# Shaping a minibinder for an Azospirillum endonuclease domain protein

The target was an endonuclease domain-containing protein from Azospirillum, possibly a single domain of it. Its site was a mostly helical surface, with hydrophobic side chains bordered by charged and polar ones.

Target sequence: MKTLTSPEMSILFLDRATDFLKAKGLSAFNALANGVSNCCESEIEKRMLIELFFAEDWHDDLGVGLLDVHDHTMGGKINEDYSTVLCPQLPIGPYRIDIAVVAIGYEGQKLLIAIECDGHDYHERTKQQASRDKKRDRLLQKAGWLVFRYTGSDIFRDGKKCAAEVAQYVEEWRYNTLPAAAFSTEVSHEAP

Starting minibinder, 64 residues: SNDRRIKFLIIQLLEIITDPDVKLDPDQKKRLLRFVDTLQDVAKENGSIYDDEFFDSLRRMVNQ

The two are predicted to dock like this:
């Protein structure tokens, strides 16, 4: 398997920008880029956020919104304008989720996904960083967040697949919240 | 402004196509030309200072 070079990584970024511009236009790109510039801390987080926003697996009619919790004028209201909201750098207690995904089921159920984008330095993490990561994960799990963890290599190499996994999980969960389904406690998952 | 984002995207393309050490294969050229076409449409729709002649020059550089 070939490792992406710097030029191929840049071309891949422009491919994604092309798809975004065709689908949503410059105004939506500016809104996403501003949210990303103001909140996301890394190019990996920016790429993952873009791939999530454009994932084909989201429900066509319900839309995906972007929320910057630090900007009261940004986006629509959660629950009223979008069934799924992406929120970069969401604060939870003393920690922040890299990309939070909040989805609303057909009867108002909530699904909370914490996407954690590990950087290039996971082999060189300090004991202090490892301890903070474990404490953060425990806090998130206690608060009901499901953690989806992707490396920077995963996102650069196969970011569409990373985003598709998240979107498929959300939409399968949402399908099982239909009233006729008697609200399942387990989400069905089909392999691609 | 809209031109700031268009300029940013143009600079990302220029960093690829002006690098003498970069050799583009036909698939990479096709992908970059698709980007140029889309950005030109967006620029026109948004009243950008970047005109059709500018985008034609970008295409010539990609195809070199």
């Amino acid at each position: 398997m070939k490792t992406l070079t710097s030029p191929e990584m840049s071309i891949l970024f422009l491919d994604r920008a092309t798809d975004f511009l065709k689908a949503k236009g410059l105004s939506a790109f500016n809104a996403l880029a501003n949210g990303v510039s103001n909140c996301c801390e890394s190019e990996i987080e920016k790429r993952m956020l873009i791939e999530l926003f454009f994932a084909e697996d989201w429900h066509d009619d319900l839309g995906v919104g972007l929320l910057d919790v630090h900007d009261h004028t940004m986006g629509g209201k959660i629950n009223e304008d979008y069934s799924t909201v992406l929120c970069p750098q969401l604060p939870i207690g003393p920690y922040r989720i890299d990309i939070a995904v909040v989805a609303i089921g057909y009867e108002g159920q909530k699904l909370l996904i914490a996407i954690e984008c590990d950087g290039h330095d996971y082999h060189e993490r300090t004991k202090q960083q490892a301890s903070r990561d474990k404490k953060r994960d425990r806090l998130l799990q206690k608060a009901g967040w499901l953690v989806f963890r992707y490396t920077g290599s995963d996102i650069f190499r196969d970011g569409k697949k990373c985003a598709a996994e998240v979107a498929q999980y959300v939409e399968e969960w949402r399908y099982n919240t239909l009233p006729a389904a008697a609200f399942s406690t387990e989400v069905s998952h089909e392999a691609p | 402004s809209n031109d700031r984002r268009i300029k940013f995207l143009i600079i990302q393309l220029l960093e690829i196509i002006t690098d003498p050490d970069v050799k583009l294969d036909p698939d990479q050229k096709k992908r970059l030309l698709r980007f140029v076409d889309t950005l030109q449409d967006v620029a026109k729709e948004n009243g950008s200072i970047y005109d059709d002649e500018f985008f034609d020059s970008l295409r010539r550089m990609v195809n070199q």

Nothing was measured at the bench, and all structures and effects on binding were computed.

The binder's first helix lay against target Ser10, Leu14, Leu26 and Phe29, a loop covered target Pro7, and the second helix ran from target Ile11 past Asp15 and Asp19 to Leu21. Each step mutated the best binder so far, called the template. Residues belong to the binder unless marked as the target's.

## The surface around target Leu14

Step 1 changed glutamine 12 to leucine, leucine 13 to isoleucine and arginine 34 to asparagine, and affinity was predicted to fall. Leu13 had rested on target Leu14, and Arg34 had formed a salt bridge with target Asp19, which neutral asparagine cannot do. The variant could not be placed reliably, leaving the cause uncertain.

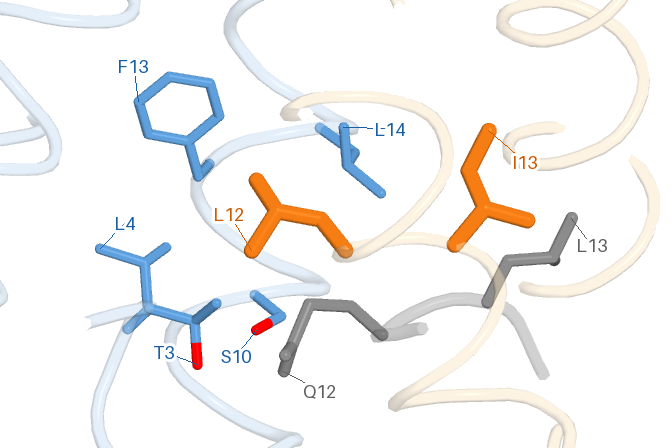
Glutamine 12 to leucine and leucine 13 to isoleucine (old side chains gray, new orange) appear beside target Phe13 and Leu14 (blue). Each close-up shows one of several predicted models, with close polar atoms joined by dashes; only those that persist from model to model count as bonds in the text.

In step 2, the variant with phenylalanine 8 to valine, glutamine 12 to isoleucine and valine 22 to isoleucine was modelled to engage the target more strongly, and became the template. Gln12 had only grazed target Leu14, whereas Ile12 met target Thr3, Ser10, Phe13 and Leu14. Val8 reached target Asn30, and Ile22 stayed on target Pro7. The added packing may have outweighed hydrogen bonds lost elsewhere.

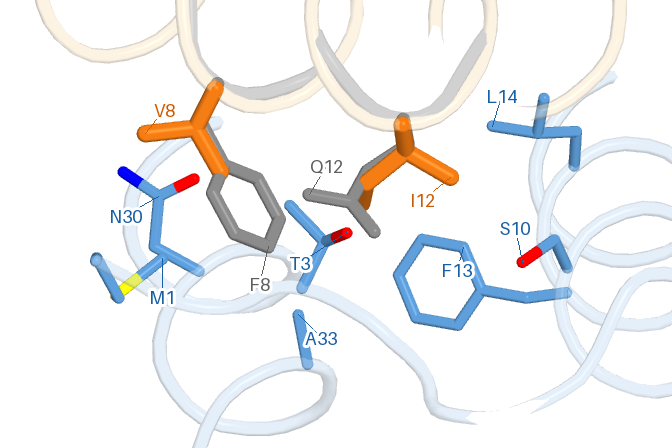
Glutamine 12 to isoleucine and phenylalanine 8 to valine appear near target Phe13, Leu14 and Asn30, with the old binder laid onto the new pose.

Step 3 combined leucine 13 to phenylalanine, isoleucine 22 to leucine, leucine 32 to proline and arginine 34 to glutamate, giving a large predicted affinity loss. No dependable pose emerged. Proline probably disturbed the helix where Leu32 had met target Leu14, while glutamate would repel Arg34's former partners, target Asp15 and Asp19.

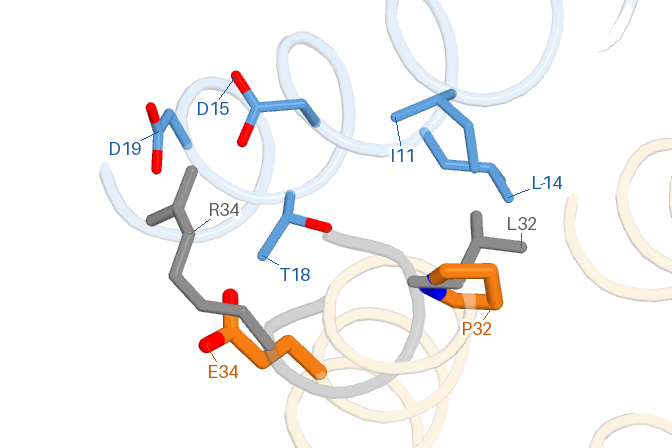
Arginine 34 to glutamate and leucine 32 to proline appear with target Leu14, Asp15 and Asp19.

In step 4, with glutamine 28 to glutamate, phenylalanine 35 to tryptophan and glutamate 45 to tryptophan, predicted recognition was far poorer than in the template. The pose was uncertain. Tryptophan may have fitted badly where Phe35 had met target Leu14 and Leu21, and it could not replace Glu45's salt bridge to target Lys22.

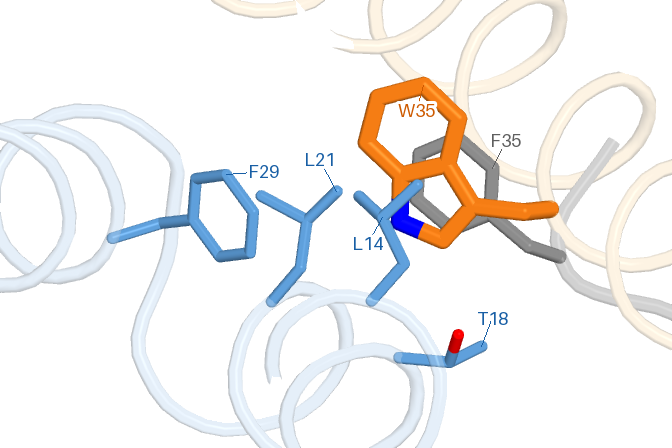
Phenylalanine 35 to tryptophan is shown with target Leu14 and Leu21.

In step 5, leucine 9 to tyrosine, phenylalanine 35 to histidine and glutamate 45 to tryptophan sharply reduced computed binding. No reliable complex was obtained. Besides removing the same salt bridge, these mutations put polar groups where Leu9 and Phe35 had covered target Phe29, Leu14 and Leu21, probably a poor match.

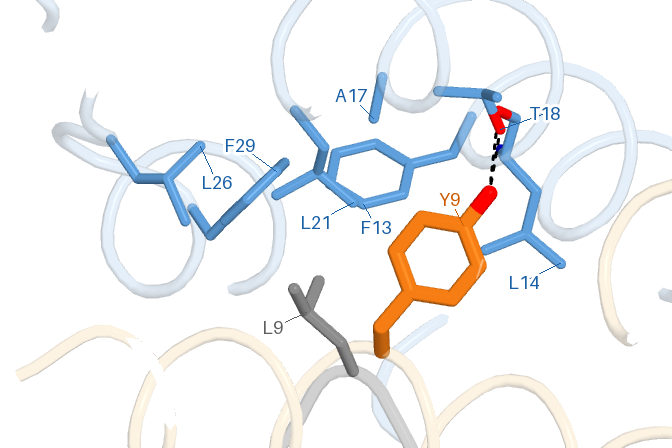
Leucine 9 to tyrosine is shown with target Leu21 and Phe29.

## The rim and the patch around target Phe29

When step 6 changed asparagine 2 to isoleucine, glutamate 15 to glutamine and aspartate 41 to tryptophan, predicted affinity fell. Gln15 hydrogen-bonded to the backbone of target Met1, replacing a bond to target Thr3, and Trp41 leaned on target Lys22. However, position 2 and Ile6 lost their packing against target Leu26, which may have mattered more.

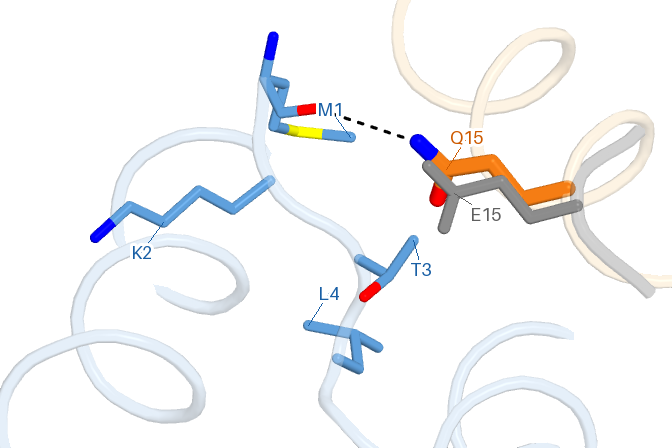
Glutamate 15 to glutamine appears beside target Met1 and Thr3.

The step 7 variant, with arginine 5 to lysine, isoleucine 11 to aspartate, glutamine 28 to glutamate and valine 42 to leucine, was predicted to engage far more strongly and became the template. Arg5 had simply rested on the surface, but Lys5 hydrogen-bonded to the backbone of target Leu26, Ser27 and Phe29. Its ammonium group suits carbonyl oxygens, a plausible contribution that was not isolated. Asp11 made no lasting contact, while Glu28 and Leu42 stayed on target Ile11 and Leu21, respectively.

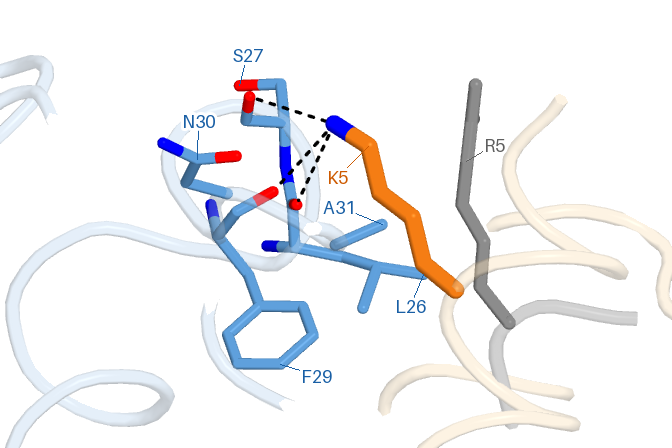
Arginine 5 to lysine appears with target Leu26, Ser27 and Phe29.

Step 8 combined valine 8 to phenylalanine, isoleucine 12 to glutamine, isoleucine 16 to valine and tyrosine 50 to phenylalanine, for a predicted affinity loss. Phe8 reached target Phe13, but Gln12 gave up target Leu14 and the shorter Val16 drew back from target Ser10 and Ile11, suggesting thinner packing. Position 50 stayed outside the interface.

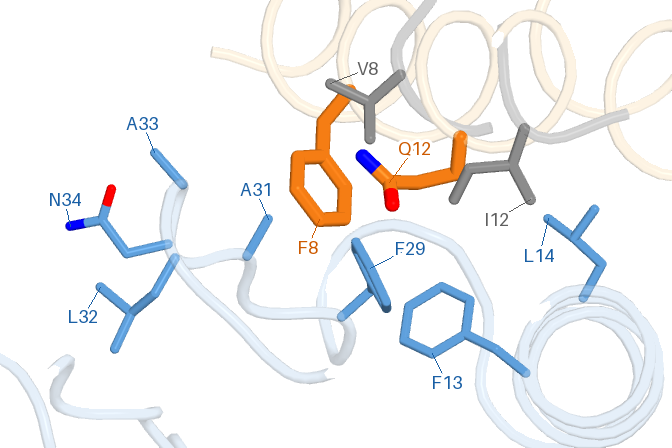
Valine 8 to phenylalanine and isoleucine 12 to glutamine appear with target Phe13, Leu14 and Phe29.

In step 9, with asparagine 2 to proline, isoleucine 22 to valine, leucine 24 to methionine and phenylalanine 35 to valine, modelled recognition was poorer. The valines still touched target Pro7 and Leu14, but Pro2 only brushed target Leu26, and Met24 made no steady contact. Lys5 lost backbone bonds to target Leu26 and Phe29, so the cost may have been partly indirect.

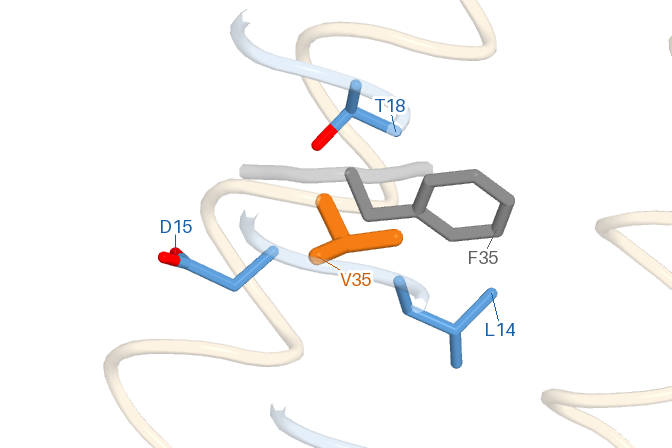
Phenylalanine 35 to valine is shown with target Leu14 and Thr18.

In step 10, leucine 9 to glutamate, isoleucine 16 to valine, leucine 42 to alanine and asparagine 46 to serine greatly reduced predicted binding. The binder shifted, and position 42 traded target Leu21 for Leu26. Glu9 remained against target Phe29, where shielding a charge from water was probably costly.

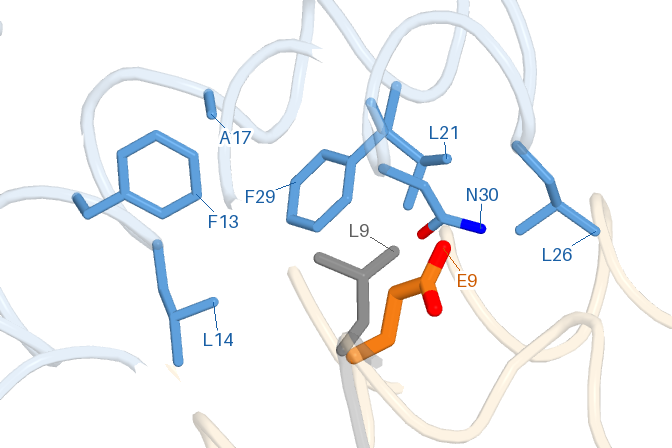
Leucine 9 to glutamate is shown with target Leu21, Leu26 and Phe29.

Once step 11 changed lysine 5 to methionine, glutamate 28 to aspartate and leucine 32 to glutamine, affinity was expected to fall steeply. The pose was unresolved. Methionine cannot donate lysine's side-chain hydrogen bonds, and polar glutamine presumably suited target Ile11 and Leu14 less well than Leu32 had.

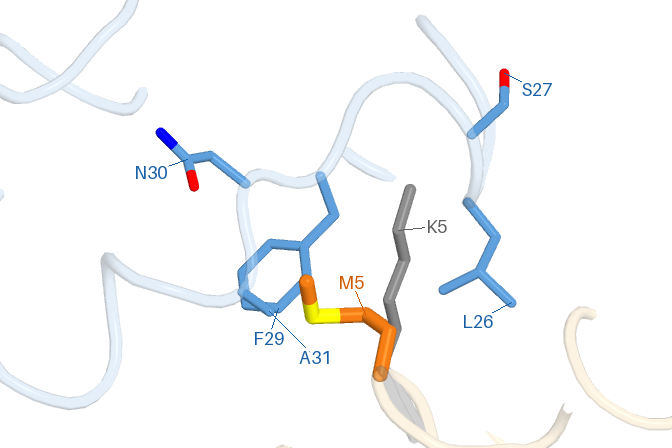
Lysine 5 to methionine appears near target Leu26, Ser27 and Phe29, with the variant laid onto the template's pose.

## Along the two binding helices

The step 12 variant, with isoleucine 12 to glutamine, leucine 13 to valine, glutamate 28 to isoleucine and arginine 34 to glutamine, was modelled to engage less strongly. In a shifted pose, positions 12 and 13 both left target Leu14, and Gln34 lacked the salt bridges to target Asp15 and Asp19. Either loss could have contributed.

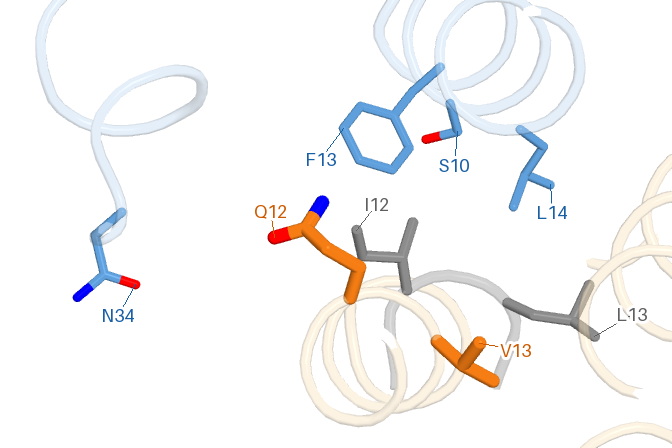
Isoleucine 12 to glutamine and leucine 13 to valine appear with target Phe13 and Leu14.

Step 13 combined lysine 5 to valine, arginine 34 to lysine and threonine 38 to glutamate, giving a large predicted loss. No trustworthy pose was found. Valine could not make Lys5's bonds to the target backbone, lysine kept Arg34's charge without its broad hydrogen-bonding group, and Glu38 may have crowded target Thr18.

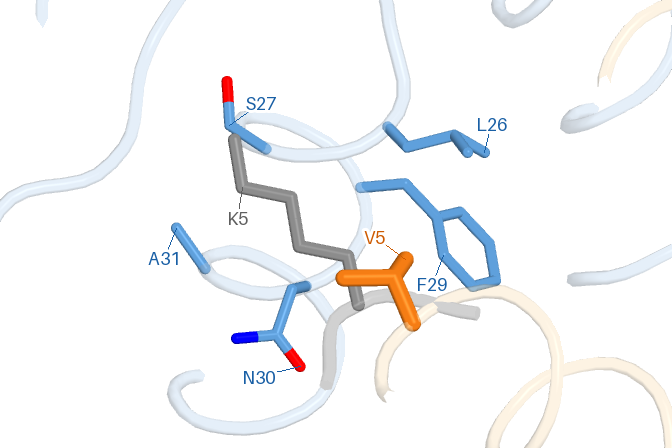
Lysine 5 to valine is shown with target Leu26, Ser27 and Phe29.

In step 14, with asparagine 2 to leucine, valine 8 to tyrosine, leucine 13 to tyrosine and leucine 32 to tryptophan, predicted recognition was far poorer. Both original leucines had lain against target Leu14, so large rings may have overfilled that space, although no reliable pose confirmed this.

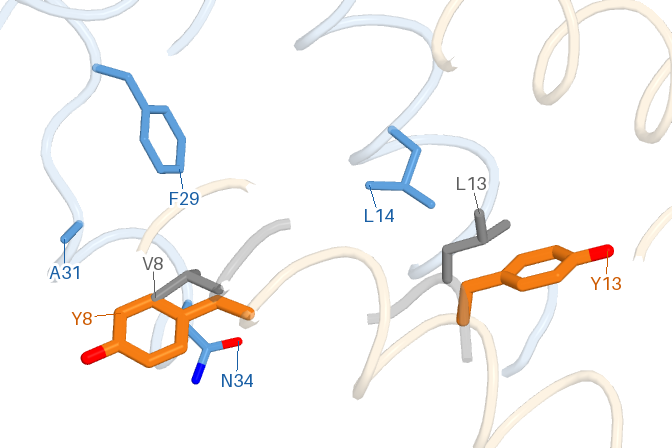
Valine 8 to tyrosine and leucine 13 to tyrosine appear near target Leu14 and Phe29, with the variant laid onto the template's pose.

In step 15, isoleucine 12 to glutamine, isoleucine 16 to leucine and leucine 42 to valine left computed binding about the same, and the template was kept. Gln12 again lost target Leu14, but Leu16 reached target Pro7, Val42 added target Leu26, and Arg31 formed a salt bridge with target Asp15. These gains may have compensated, and Ile12 was evidently replaceable.

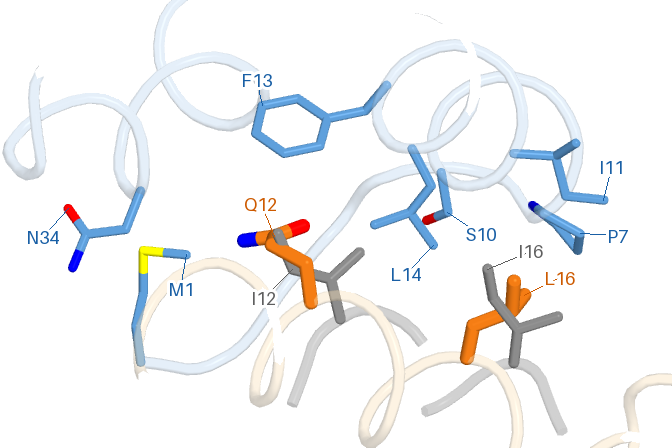
Isoleucine 12 to glutamine and isoleucine 16 to leucine appear with target Pro7, Ser10 and Phe13.

When step 16 changed leucine 13 to arginine, isoleucine 22 to threonine, phenylalanine 35 to proline and asparagine 46 to aspartate, predicted affinity fell sharply. The binder could not be positioned with confidence. Hydrophobic partners of target Leu14 had become a charge and a helix breaker, both probably disruptive.

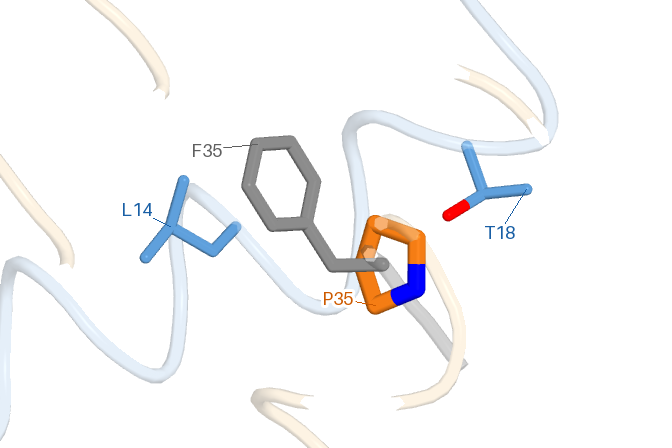
Phenylalanine 35 to proline is shown with target Leu14 and Thr18.

The step 17 variant, with glutamate 15 to proline, aspartate 37 to lysine and asparagine 46 to tyrosine, was predicted to engage more strongly and became the template. Pro15 met target Thr3, whereas Glu15 had by then lacked a steady partner. Lys37 stayed free, Tyr46 skimmed target Leu21 and Lys22, and Phe35 and Thr38 gained packing on target Leu21. Because Lys5 lost its earlier backbone bonds, the contacts only partly explained the result.

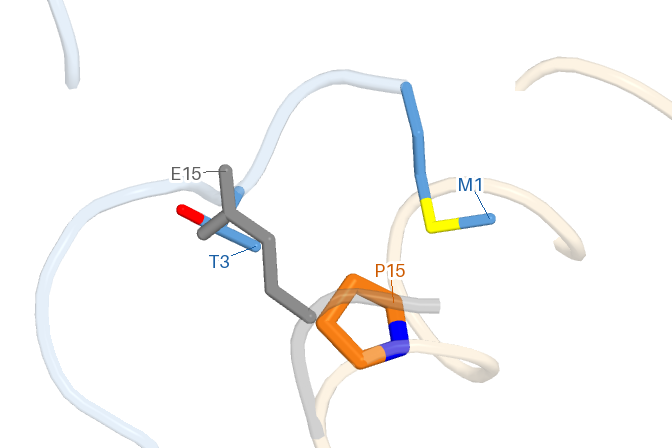
Glutamate 15 to proline appears beside target Met1 and Thr3.

Step 18 combined leucine 9 to isoleucine, leucine 32 to phenylalanine, leucine 39 to phenylalanine and glutamate 45 to arginine, for a large predicted loss. Ile9 and Phe32 kept their partners, but Phe39 loosened from target Leu21 and Arg45 forfeited the salt bridge to target Lys22. Ile12 also left target Ser10 and Phe13, suggesting that both fit and charge pairing suffered.

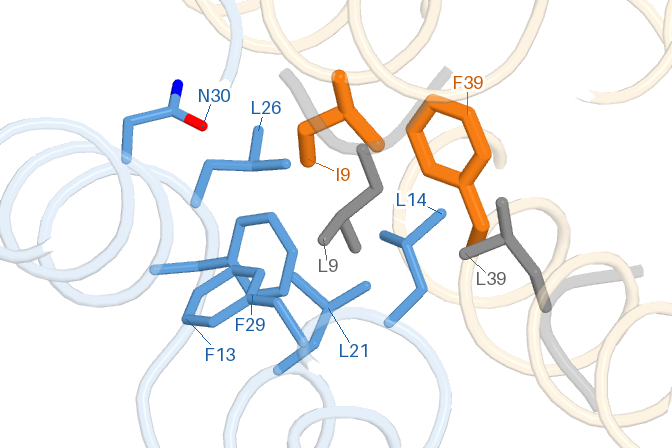
Leucine 9 to isoleucine and leucine 39 to phenylalanine appear with target Leu21 and Phe29.

## The whole interface

The best design carried the mutations of steps 2, 7 and 17. It ranked far above the start, with a confidently predicted interface.

Final sequence: SNDRKIKVLIDILLPIITDPDIKLDPDEKKRLLRFVKTLQDLAKEYGSIYDDEFFDSLRRMVNQ

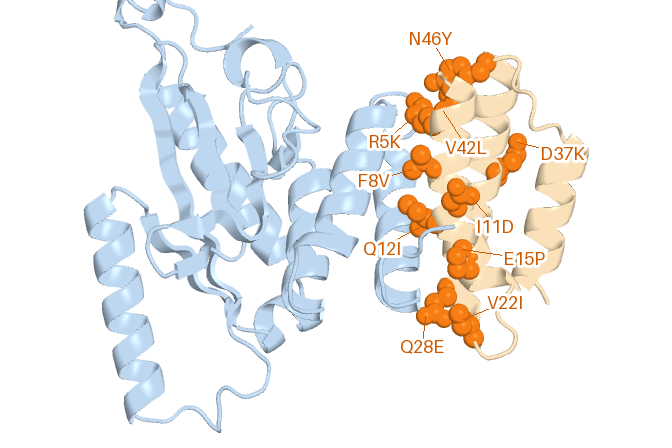
The final complex shows the target in pale blue and the binder in pale orange, with side chains changed from the start as orange spheres.

Because mutations always came in groups, individual preferences remain inferences. The predictions favored a hydrophobic core, with Leu13, Leu32 and Phe35 around target Leu14, assisted by Ile12. Leu9 covered target Phe29, Leu39 and Leu42 covered target Leu21, and aliphatic side chains at positions 16 and 22 extended the packing to target Ser10, Ile11 and Pro7.

Around this core, the predictions favored Arg34 opposite target Asp15 and Asp19, Glu45 opposite target Lys22, and Lys5 as a donor to the target backbone, finally at target Leu21 and Lys24. They disfavored variants that removed these polar partners or put charges, polar groups, larger rings or proline into the core, although proline was accepted at the rim, at position 15.